What does a binder do with a lone tyrosine, the only aromatic residue in the patch it must cover? The target here is a HEPN domain protein, and the tyrosine sits among greasy leucines and valines, with charged lysines, arginines and acids close by.

Target sequence: MSEIDDLLRKAQRKLGAAKKLLGLEEYEDAISRAYYCIFHASKAALASENSFPKTHEGTLREFGLHFVKEKKLPRELGIIFSDAKSLRETADYALRPVLGSEDAEWIVEAAERFLKSVSEYLKRPS

The parent sequence is a 75-residue minibinder that lays two helices, joined by a loop, across this patch.

Starting binder: MTREEEIAALKEFIKRLYENVQIQTENKKFWVDVLIEVGYSEEEVEDARERGQRRIRRLYRHIANAEKELKELEA

Modelled complex:
């Protein structure tokens, strides 16, 4: 089983957890899990290009350079990654809830689109 | 959570929000530069710039709210 497959499976598990948390109205936890879906999917994509950045910021930059700059994946995925990362930082460090259902609904739907797009790209014949 | 612990946590949150402003400022520049280099339209580049600016404005709103809460706790 390849590292790419392991990362895609991890991303799918995070998305599943995010959806359950959204249904429980645990919005900031749902946001965090949806972000990690995006993060693991992006690492799966980067692994296909033999890229293994060490930080979240590095992962976002490398994703942009390998897939958006090279027109392999839509620019919207890069923007989603940036938006999701900012939301996750806010959710994880807030003392009290400062994000709500609208934010959580957006990021869960965005994470699902992100994972689908990356998975479809990676299943293409090389 | 004691009042002092709450104040400390809120100060840490504010610090993290300011760090995130810096990160998102650099991120906005990165996307604008990538899209210009690839040859995306002026409209698409401006859309990316506005999305980045919206993230930054949102962070400043969180900062303002957190600073107001901190002042109330310290009063």
């Amino acid at each position: 089983m390849s590292e790419i497959d392991d990362l895609l499976r991890k991303a799918q598990r995070k998305l599943g957890a995010a959806k359950k948390l959204l249904g429980l109205e645990e919005y900031e936890d749902a946001i965090s899990r949806a972000y990690y879906c995006i993060f693991h999917a992006s690492k799966a994509a980067l692994a296909s290009e033999n890229s293994f950045p060490k930080t979240h910021e590095g992962t976002l930059r490398e994703f942009g350079l390998h897939f958006v700059k090279e027109k392999k994946l839509p620019r919207e995925l890069g923007i989603i990654f940036s938006d999701a990362k900012s939301l996750r930082e806010t959710a994880d460090y807030a003392l009290r809830p400062v994000l709500g259902s609208e934010d959580a609904e957006w990021i869960v739907e965005a994470a699902e689109r992100f994972l689908k797009s990356v998975s479809e790209y990676l299943k293409r014949p090389s | 959570m004691t009042r002092e612990e709450e104040i400390a946590a809120l100060k840490e949150f504010i610090k993290r929000l300011y760090e995130n402003v810096q990160i998102q400022t650099e991120n906005k520049k990165f996307w604008v530069d990538v899209l210009i280099e690839v040859g995306y339209s002026e409209e698409e580049v401006e859309d990316a710039r506005e999305r980045g600016q919206r993230r930054i404005r949102r962070l400043y709103r969180h900062i303002a709210n957190a600073e107001k809460e901190l002042k109330e706790l310290e009063a």

In the starting model, binder Phe13 and Arg16 lie against that tyrosine, the target's Tyr93. Binder Trp31 covers the target's Leu60, Gly64, Val68, Gly78 and Ile79, while binder Arg51 and Arg55 pair with acids of the target. All structures and all shifts in binding described here are computed predictions; none has been measured. Each mutant is compared with the current parent sequence and replaces it only if it is predicted to bind better.

What happens when three positions along helix 1 change together, as p.Phe13Glu/p.Arg16Lys/p.Gln24Asn? The mutant is expected to be a much weaker binder. Glu13 gives up Thr90 but stays against the target's Tyr93 and Ala94, and its side chain hydrogen-bonds to the backbone of Leu95. Lys16 still covers Tyr93, while Asn24 has only marginal contact with Ser86 and Glu89. Elsewhere, binder Met1 and Glu6 let go of Leu95, and Glu6 loses its salt bridge with Arg96. That lost charge pairing may explain part of the drop.

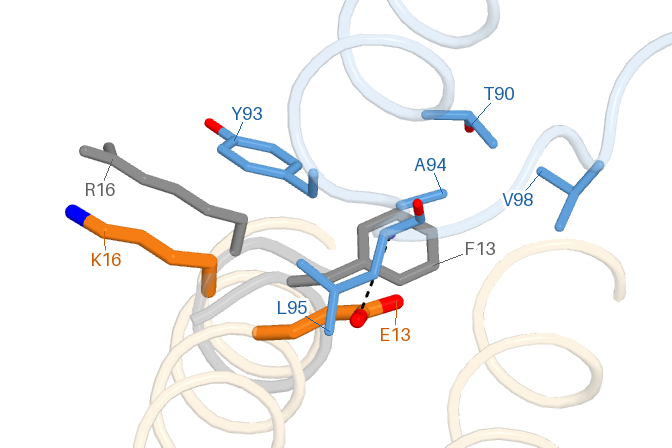
Binder p.Phe13Glu and p.Arg16Lys, with old side chains in gray, new ones in orange, and the target's Thr90, Tyr93, Ala94, Leu95 and Val98 in blue. The close-ups each come from a single predicted structure, whose polar contacts are dashed; the description keeps to bonds found in a majority of the models.

How does the parent sequence respond to p.Leu17Phe/p.Glu37Lys/p.Tyr40Phe, two mutations in helix 1 and one in the loop? It scores far above this mutant in predicted binding. The model finds no reliable placement for the mutant, so there are no new contacts to read. In the parent, Leu17 only grazes the target's Thr90, Glu37 forms a salt bridge with Lys69, and Tyr40 covers Lys71 and Arg75. Lys37 would bring a positive charge towards the positive Lys69, a likely handicap, though the other two mutations may contribute.

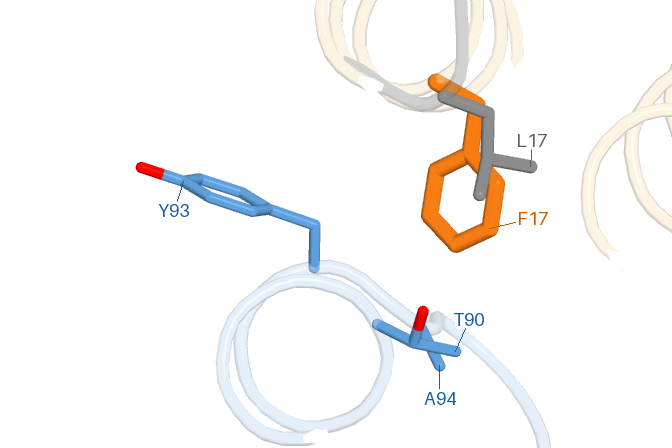
Binder p.Leu17Phe near the target's Thr90, Tyr93 and Ala94.

Can aromatic residues replace charged ones at p.Glu6Trp/p.Glu44Tyr/p.Arg58Tyr, the first in helix 1 and the others in helix 2? Predicted binding is much weaker, and again the modelled position cannot be trusted. The parent's Glu6 touches the target's Leu95 and pairs with Arg96, Glu44 rests on Arg75, and Arg58 pairs with Asp103. Each mutation removes a charge that sits near an opposite one, which plausibly hurts, but the trial cannot say which loss matters most.

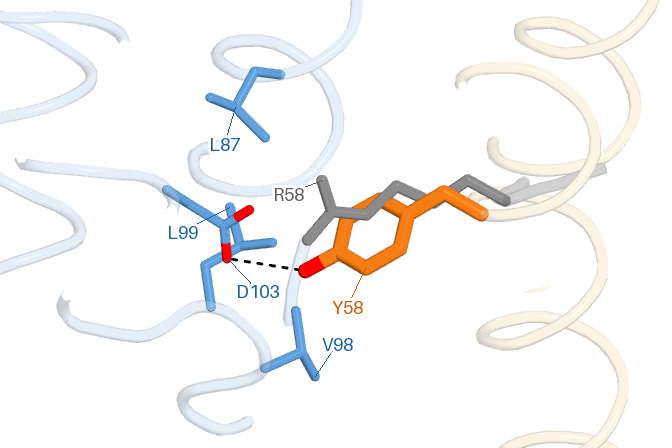
Binder p.Arg58Tyr near the target's Leu87, Val98, Leu99 and Asp103.

What of p.Ile23Leu/p.Leu35Gln in helix 1 with p.Ala48Asn in helix 2? This mutant is predicted to bind far more weakly. Leu23 gains firmer contact with the target's Glu57, but Gln35 keeps only a loose hold near Arg75, where Leu35 sat snugly. Asn48, like Ala48, merely brushes Ile79. Two salt bridges also vanish, binder Asp47 to Arg75 and binder Arg51 to Glu76. Their loss probably contributes, although no single mutation can be blamed.

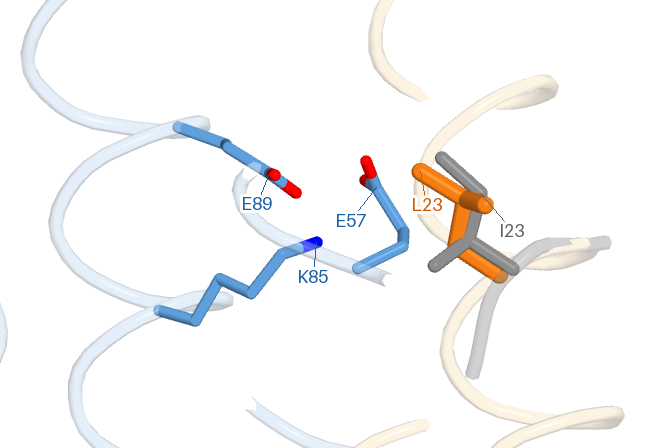
Binder p.Ile23Leu near the target's Glu57, Lys85 and Glu89.

Suppose the middle of helix 1 is trimmed by p.Asn27Val/p.Phe30Ile/p.Trp31Tyr. Does the interface hold? The triple mutation is expected to reduce affinity sharply, and the binder shifts on the target. Val27 loses the hydrogen bond to Ser82. Ile30 leaves Leu60, Arg61, Gly64 and Leu65 for Glu57. Tyr31 keeps Leu60 and Ser82 and reaches Glu57 and Lys85, but abandons Gly64, Val68, Gly78 and Ile79. Smaller side chains probably fill this greasy surface less well. New contacts from Phe13 to Arg96 and Val98 do not make up for it.

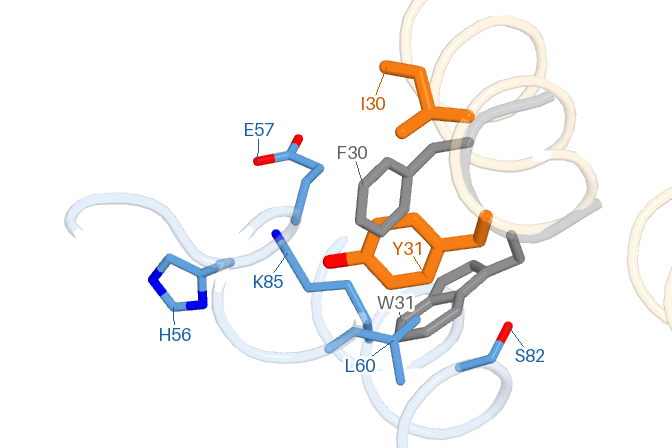
Binder p.Trp31Tyr and p.Phe30Ile, with the old binder laid onto the new pose, near the target's His56, Glu57, Leu60, Ser82 and Lys85.

Is a reversal of charge tolerated in p.Gln24Lys/p.Arg51Glu/p.Leu59Val, where the last two positions lie in helix 2? The mutant scores well below the parent sequence in predicted binding, with no dependable pose. In the parent, Gln24 touches the target's Ser86, Leu59 hardly meets Ser86 and Thr90, and Arg51 pairs with both Glu76 and Asp83 while covering Ile79. Glu51 would face those two acids with a matching negative charge, a likely source of repulsion.

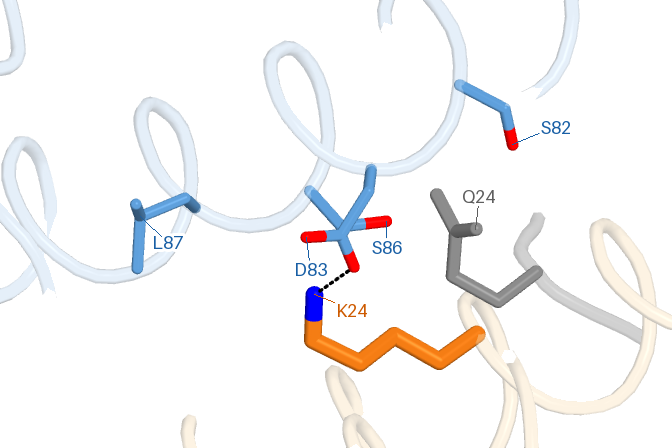
Binder p.Gln24Lys near the target's Ser82, Asp83, Ser86 and Leu87.

Next, three changes in helix 2: how does p.Arg55His/p.Leu59Asn/p.Glu69Trp fare? It is predicted to bind much more weakly, and the model cannot place it with confidence. Arg55 in the parent covers the target's Ser82 and pairs with Asp83, Leu59 makes only slight contact, and Glu69 pairs with Arg96. Trp69 has no negative charge to offer Arg96, which may matter. Without a usable pose, the three effects stay tangled.

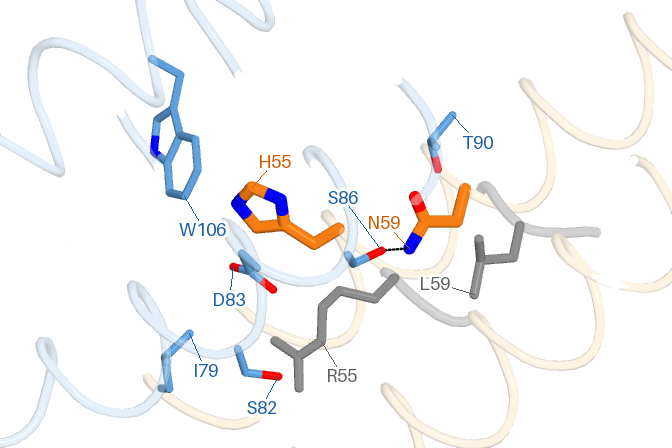
Binder p.Arg55His and p.Leu59Asn near the target's Ile79, Ser82, Asp83, Ser86, Thr90 and Trp106.

Could a tyrosine stacked near the target's own tyrosine help, in p.Arg16Tyr/p.Arg51Val/p.Leu59Met? Expect a far weaker binder, say the predictions, and no clear binding position. The parent's Arg16 already lies against Tyr93. Val51 carries no charge, so it cannot keep Arg51's salt bridges with the target's Glu76 and Asp83, a probable cost. The effect of Tyr16 itself remains hidden.

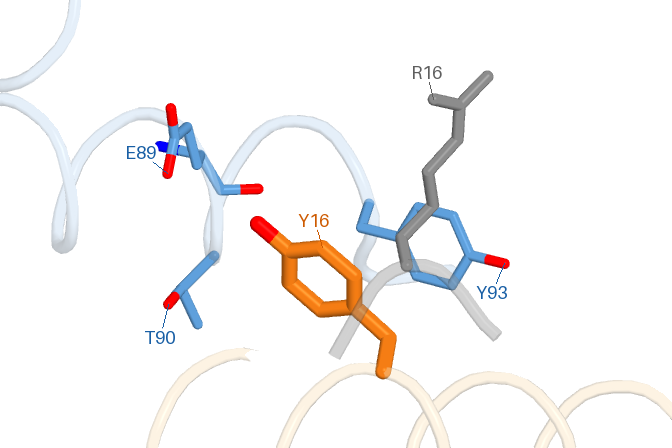
Binder p.Arg16Tyr near the target's Glu89, Thr90 and Tyr93.

Does Tyr16 do better in other company, as p.Arg16Tyr/p.Gln24Asn/p.Arg55His? No: predicted binding is again much weaker, and the pose is again unreliable. The parent loses the known roles of Arg16 at Tyr93, Gln24 at Ser86, and Arg55 at Ser82 and Asp83. All three mutations have now appeared in poorly ranked mutants, but never alone, so their separate costs are unknown and the contacts offer no explanation.

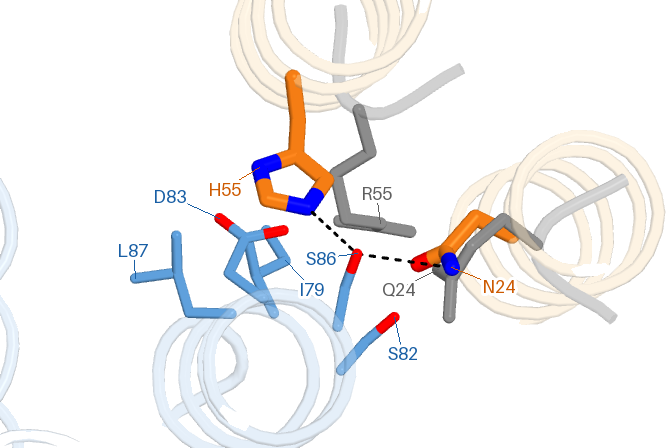
Binder p.Arg55His and p.Gln24Asn near the target's Ile79, Ser82, Asp83, Ser86 and Leu87.

What if position 13 becomes polar but uncharged, in p.Phe13Gln/p.Arg16Lys/p.Val38Ser, all in helix 1? This mutant is predicted to bind more tightly, and it becomes the parent sequence. Gln13 makes the contacts Glu13 made, touching the target's Tyr93 and Ala94 and hydrogen-bonding through its side chain to the backbone of Leu95, but without a negative charge. Lys16 stays on Tyr93. Ser38 keeps Lys69, adding a side-chain hydrogen bond to that residue's backbone, while its own backbone bonds to Lys71. Small polar groups probably suit these exposed polar spots, though the gain belongs to the trio.

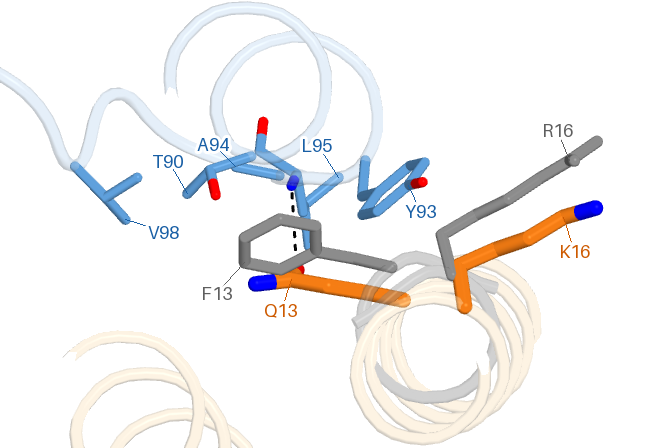
Binder p.Phe13Gln and p.Arg16Lys near the target's Thr90, Tyr93, Ala94, Leu95 and Val98.

Can bulk in helix 1 offset a flipped charge in helix 2, as p.Val34Met/p.Leu35Tyr/p.Glu44Arg? The new parent sequence scores above this mutant in predicted binding. Met34 extends from the target's Lys69 to Gly64 and Val68, and Tyr35 adds Val68 to Arg75. Arg44, however, replaces a salt bridge to Arg75 with two like charges side by side, which likely costs more than the added contact returns. Binder Asn27 also swaps Ser82 for Glu57 and Arg61.

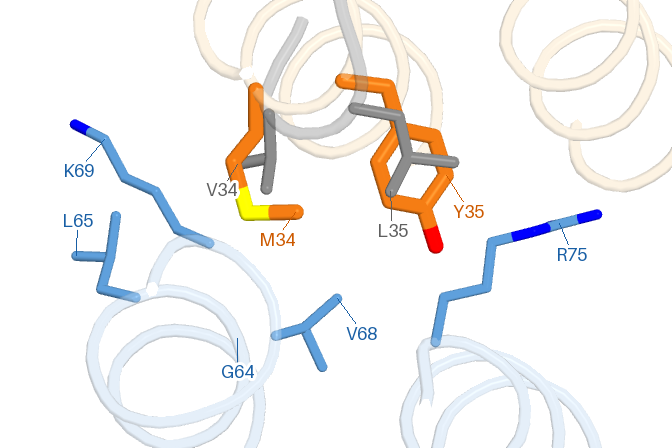
Binder p.Val34Met and p.Leu35Tyr near the target's Gly64, Leu65, Val68, Lys69 and Arg75.

How about p.Ala9Arg/p.Leu35Val in helix 1 with p.Arg55Tyr in helix 2? The combination is expected to reduce affinity by a large margin. Arg9 still touches the target's Leu95, but the smaller Val35 scarcely reaches Arg75. Tyr55 trades Ser82 and the salt bridge to Asp83 for hydrogen bonds to Ser86 and the backbone of Leu87. Binder Lys28 picks up Asp83, while Asn20 and Asn27 lose their bonds to Glu89 and Ser82. These mixed changes do not fully explain so large a drop.

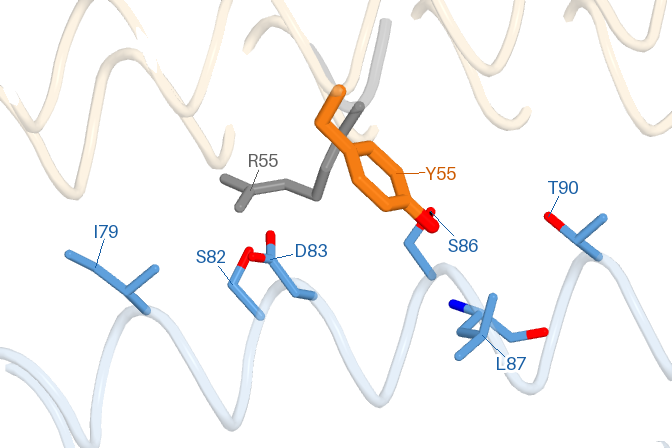
Binder p.Arg55Tyr near the target's Ile79, Ser82, Asp83, Ser86, Leu87 and Thr90.

Are three charges dispensable if greasy or aromatic groups take over, as in p.Glu6Leu/p.Arg51Phe/p.Arg58Tyr? The mutant is predicted to be a far weaker binder. Leu6 holds Leu95 but not Arg96. Phe51 covers the target's Ile79 and Asp83 without a salt bridge. Tyr58 gains Leu99 and keeps a hydrogen bond to Asp103 in place of charge pairing. Contact survives at every site, so the combined loss of salt bridges is the likelier problem.

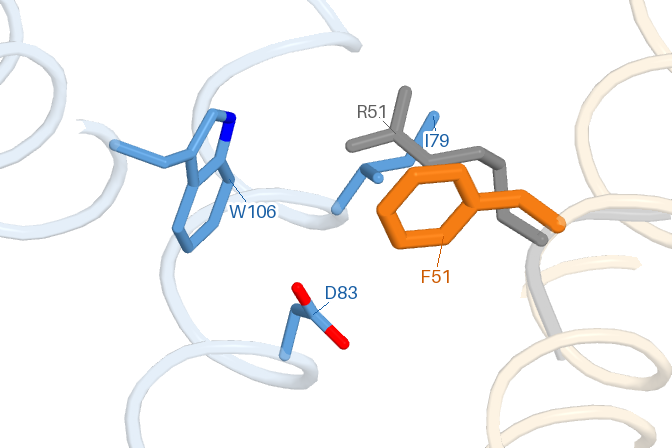
Binder p.Arg51Phe near the target's Ile79, Asp83 and Trp106.

Might a new charge pay its way in p.Glu6Trp/p.Asn27Arg/p.Leu59Asn? Predicted binding is about level with the parent sequence, which therefore stays. Trp6 covers the target's Leu95 and Arg96 but ends the salt bridge. Arg27 gives up Ser82, pairs with Glu57 and Glu89, and sits uncomfortably near the positive Lys85. Asn59 makes no lasting contact, where Leu59 made little. Charge gains and losses seem roughly to cancel.

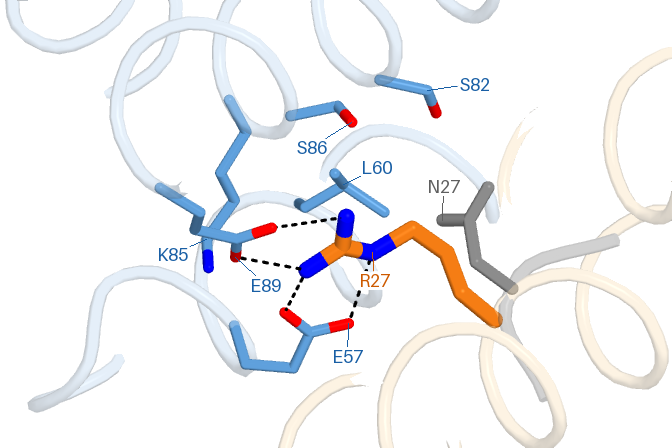
Binder p.Asn27Arg near the target's Glu57, Leu60, Ser82, Lys85, Ser86 and Glu89.

Is the large tryptophan replaceable in p.Trp31Phe/p.Ser38Gly/p.Arg55Ile? This mutant scores below the parent sequence in predicted binding. Phe31 covers the target's Val68, Gly78 and Ile79 but loses Leu60, Gly64 and the hydrogen bond to Ser82. Ile55 keeps Asp83 without the salt bridge. Gly38 has no side chain to bond to the backbone of Lys69, a plausible part of the loss. Whether Phe31 itself hurts cannot be told here.

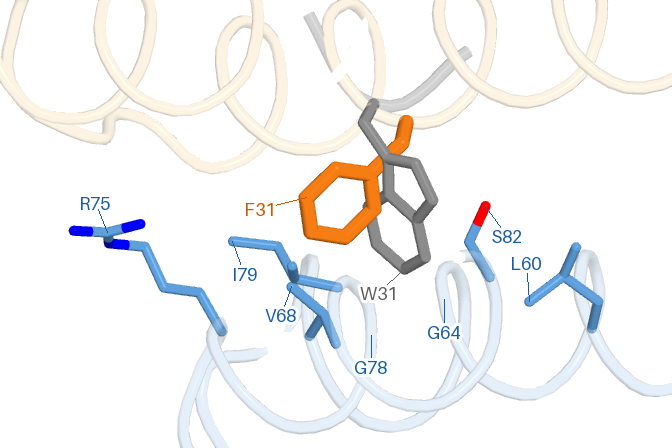
Binder p.Trp31Phe near the target's Leu60, Gly64, Val68, Arg75, Gly78, Ile79 and Ser82.

What does a branched, non-aromatic residue do at the same place, in p.Trp31Ile/p.Glu37Arg/p.Ala48Val? Predicted binding is much weaker, and the model gives no trustworthy pose. Trp31's broad contacts and Glu37's salt bridge to the target's Lys69 are both at stake, while Ala48 only skims Ile79. As with Lys37 earlier, Arg37 would set positive against positive, probably unfavorably.

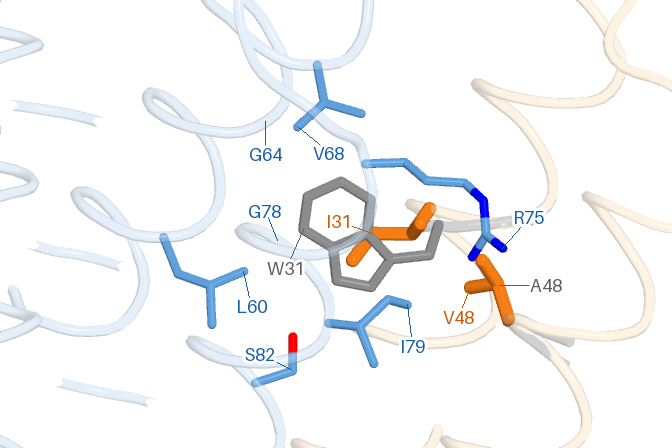
Binder p.Trp31Ile and p.Ala48Val, laid onto the earlier design's pose, near the target's Leu60, Gly64, Val68, Arg75, Gly78, Ile79 and Ser82.

And leucine, in p.Trp31Leu/p.Leu35Gln/p.Glu69Asp? The mutant is expected to be a weaker binder, by a plain margin. Leu31 retains only Gly78 from the tryptophan's set. Gln35 still rests on the target's Arg75, but the shorter Asp69 no longer reaches Arg96. Binder Gln24 gains a hydrogen bond to Ser82, yet Asn27 loses its own. Reduced bulk at position 31 and a lost salt bridge probably both count.

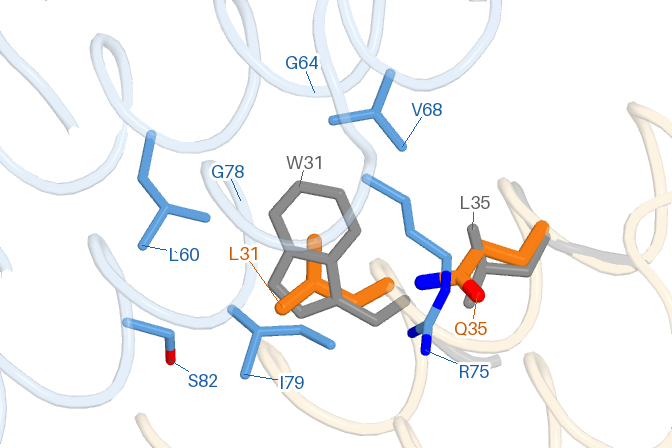
Binder p.Trp31Leu and p.Leu35Gln near the target's Leu60, Gly64, Val68, Arg75, Gly78, Ile79 and Ser82.

Does helix 1 accept two acids beside a new aromatic, as p.Gln13Asp/p.Lys16Glu/p.Leu35Phe? It is predicted to bind far more weakly. Asp13 loses all of Gln13's steady contacts, perhaps because it is shorter. Glu16 still lies on the target's Tyr93, and Phe35 adds Val68 to Arg75. Binder Met1 and Glu6 release Leu95, and the Glu6 salt bridge to Arg96 breaks, as in the Glu13 mutant.

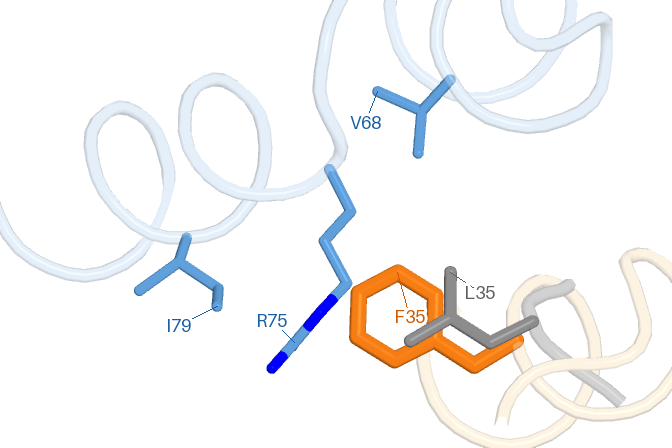
Binder p.Leu35Phe near the target's Val68, Arg75 and Ile79.

Finally, can Phe31 and Ile55 work with Ser38 kept and a phenylalanine added in helix 2, as p.Trp31Phe/p.Gly52Phe/p.Arg55Ile? This time the mutant is predicted to bind more tightly, and it becomes the parent sequence. Phe31 covers the target's Leu60, Gly64 and Gly78, giving up Val68 and the Ser82 bond. Phe52 covers Ile79 and Ser82, where glycine touched nothing, and Ile55 stays on Asp83. Binder Asn20 moves from Glu89 and Tyr93 to hydrogen bonds with Ser86. The added aromatic surface likely helps, but retaining Ser38 also separates this mutant from the earlier, weaker one.

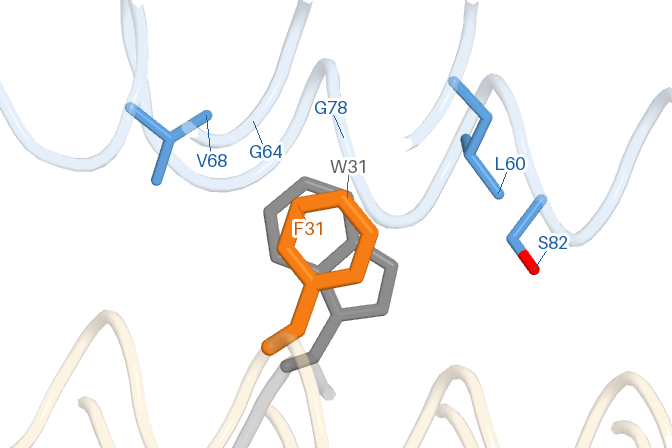
Binder p.Trp31Phe near the target's Leu60, Gly64, Val68, Gly78 and Ser82.

This last mutant is the best overall, and is predicted to bind far more tightly than the starting binder.

Best binder: MTREEEIAALKEQIKKLYENVQIQTENKKFFVDVLIESGYSEEEVEDARERFQRIIRRLYRHIANAEKELKELEA

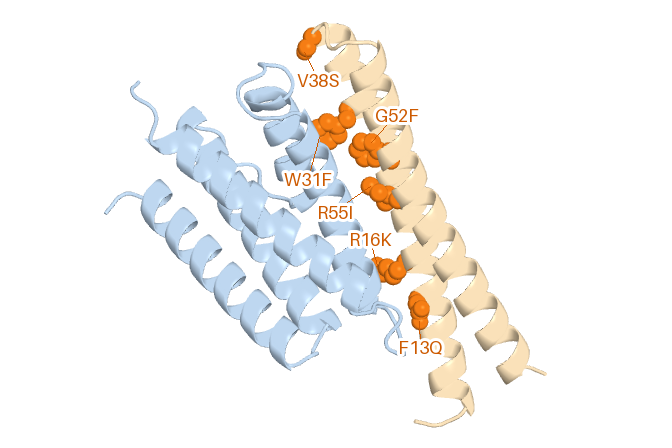
The whole final complex, with the target in pale blue, the binder in pale orange, and side chains that differ from the start as orange spheres.

So what does this target want from a binder? The predictions favor a greasy, aromatic center: Phe30 and Phe31 against the target's Leu60, Gly64, Leu65 and Gly78, with Phe52 over Ile79. At position 31, tyrosine, isoleucine and leucine appear only in weaker mutants, while phenylalanine appears in both a weaker and a stronger one, so its partners matter. Leu35 suits Arg75; none of its replacements comes with a gain.

Around that center, polar groups do the work. Position 13 favors neutral glutamine near Tyr93 and the backbone of Leu95; both acids tried there come with large predicted losses. Lysine serves at 16, and serine at 38 meets the backbone of Lys69.

At the edges, charge should oppose charge. Glu37 suits Lys69, Glu44 and Asp47 suit Arg75, and Glu69 suits Arg96. Glu6 also pairs with Arg96, though tryptophan there appears in one mutant that holds level. Arg58 finds acidic partners, and every replacement tried at Arg51 accompanies a large loss. Arg55 is less essential, since isoleucine is accepted in the best binder.

What to avoid, then, is positive charge facing Lys69 or Arg75, negative charge at 13 or 51, and shrinking the aromatic center. Because mutations always arrive in threes, these remain predicted tendencies, not proven rules for single residues.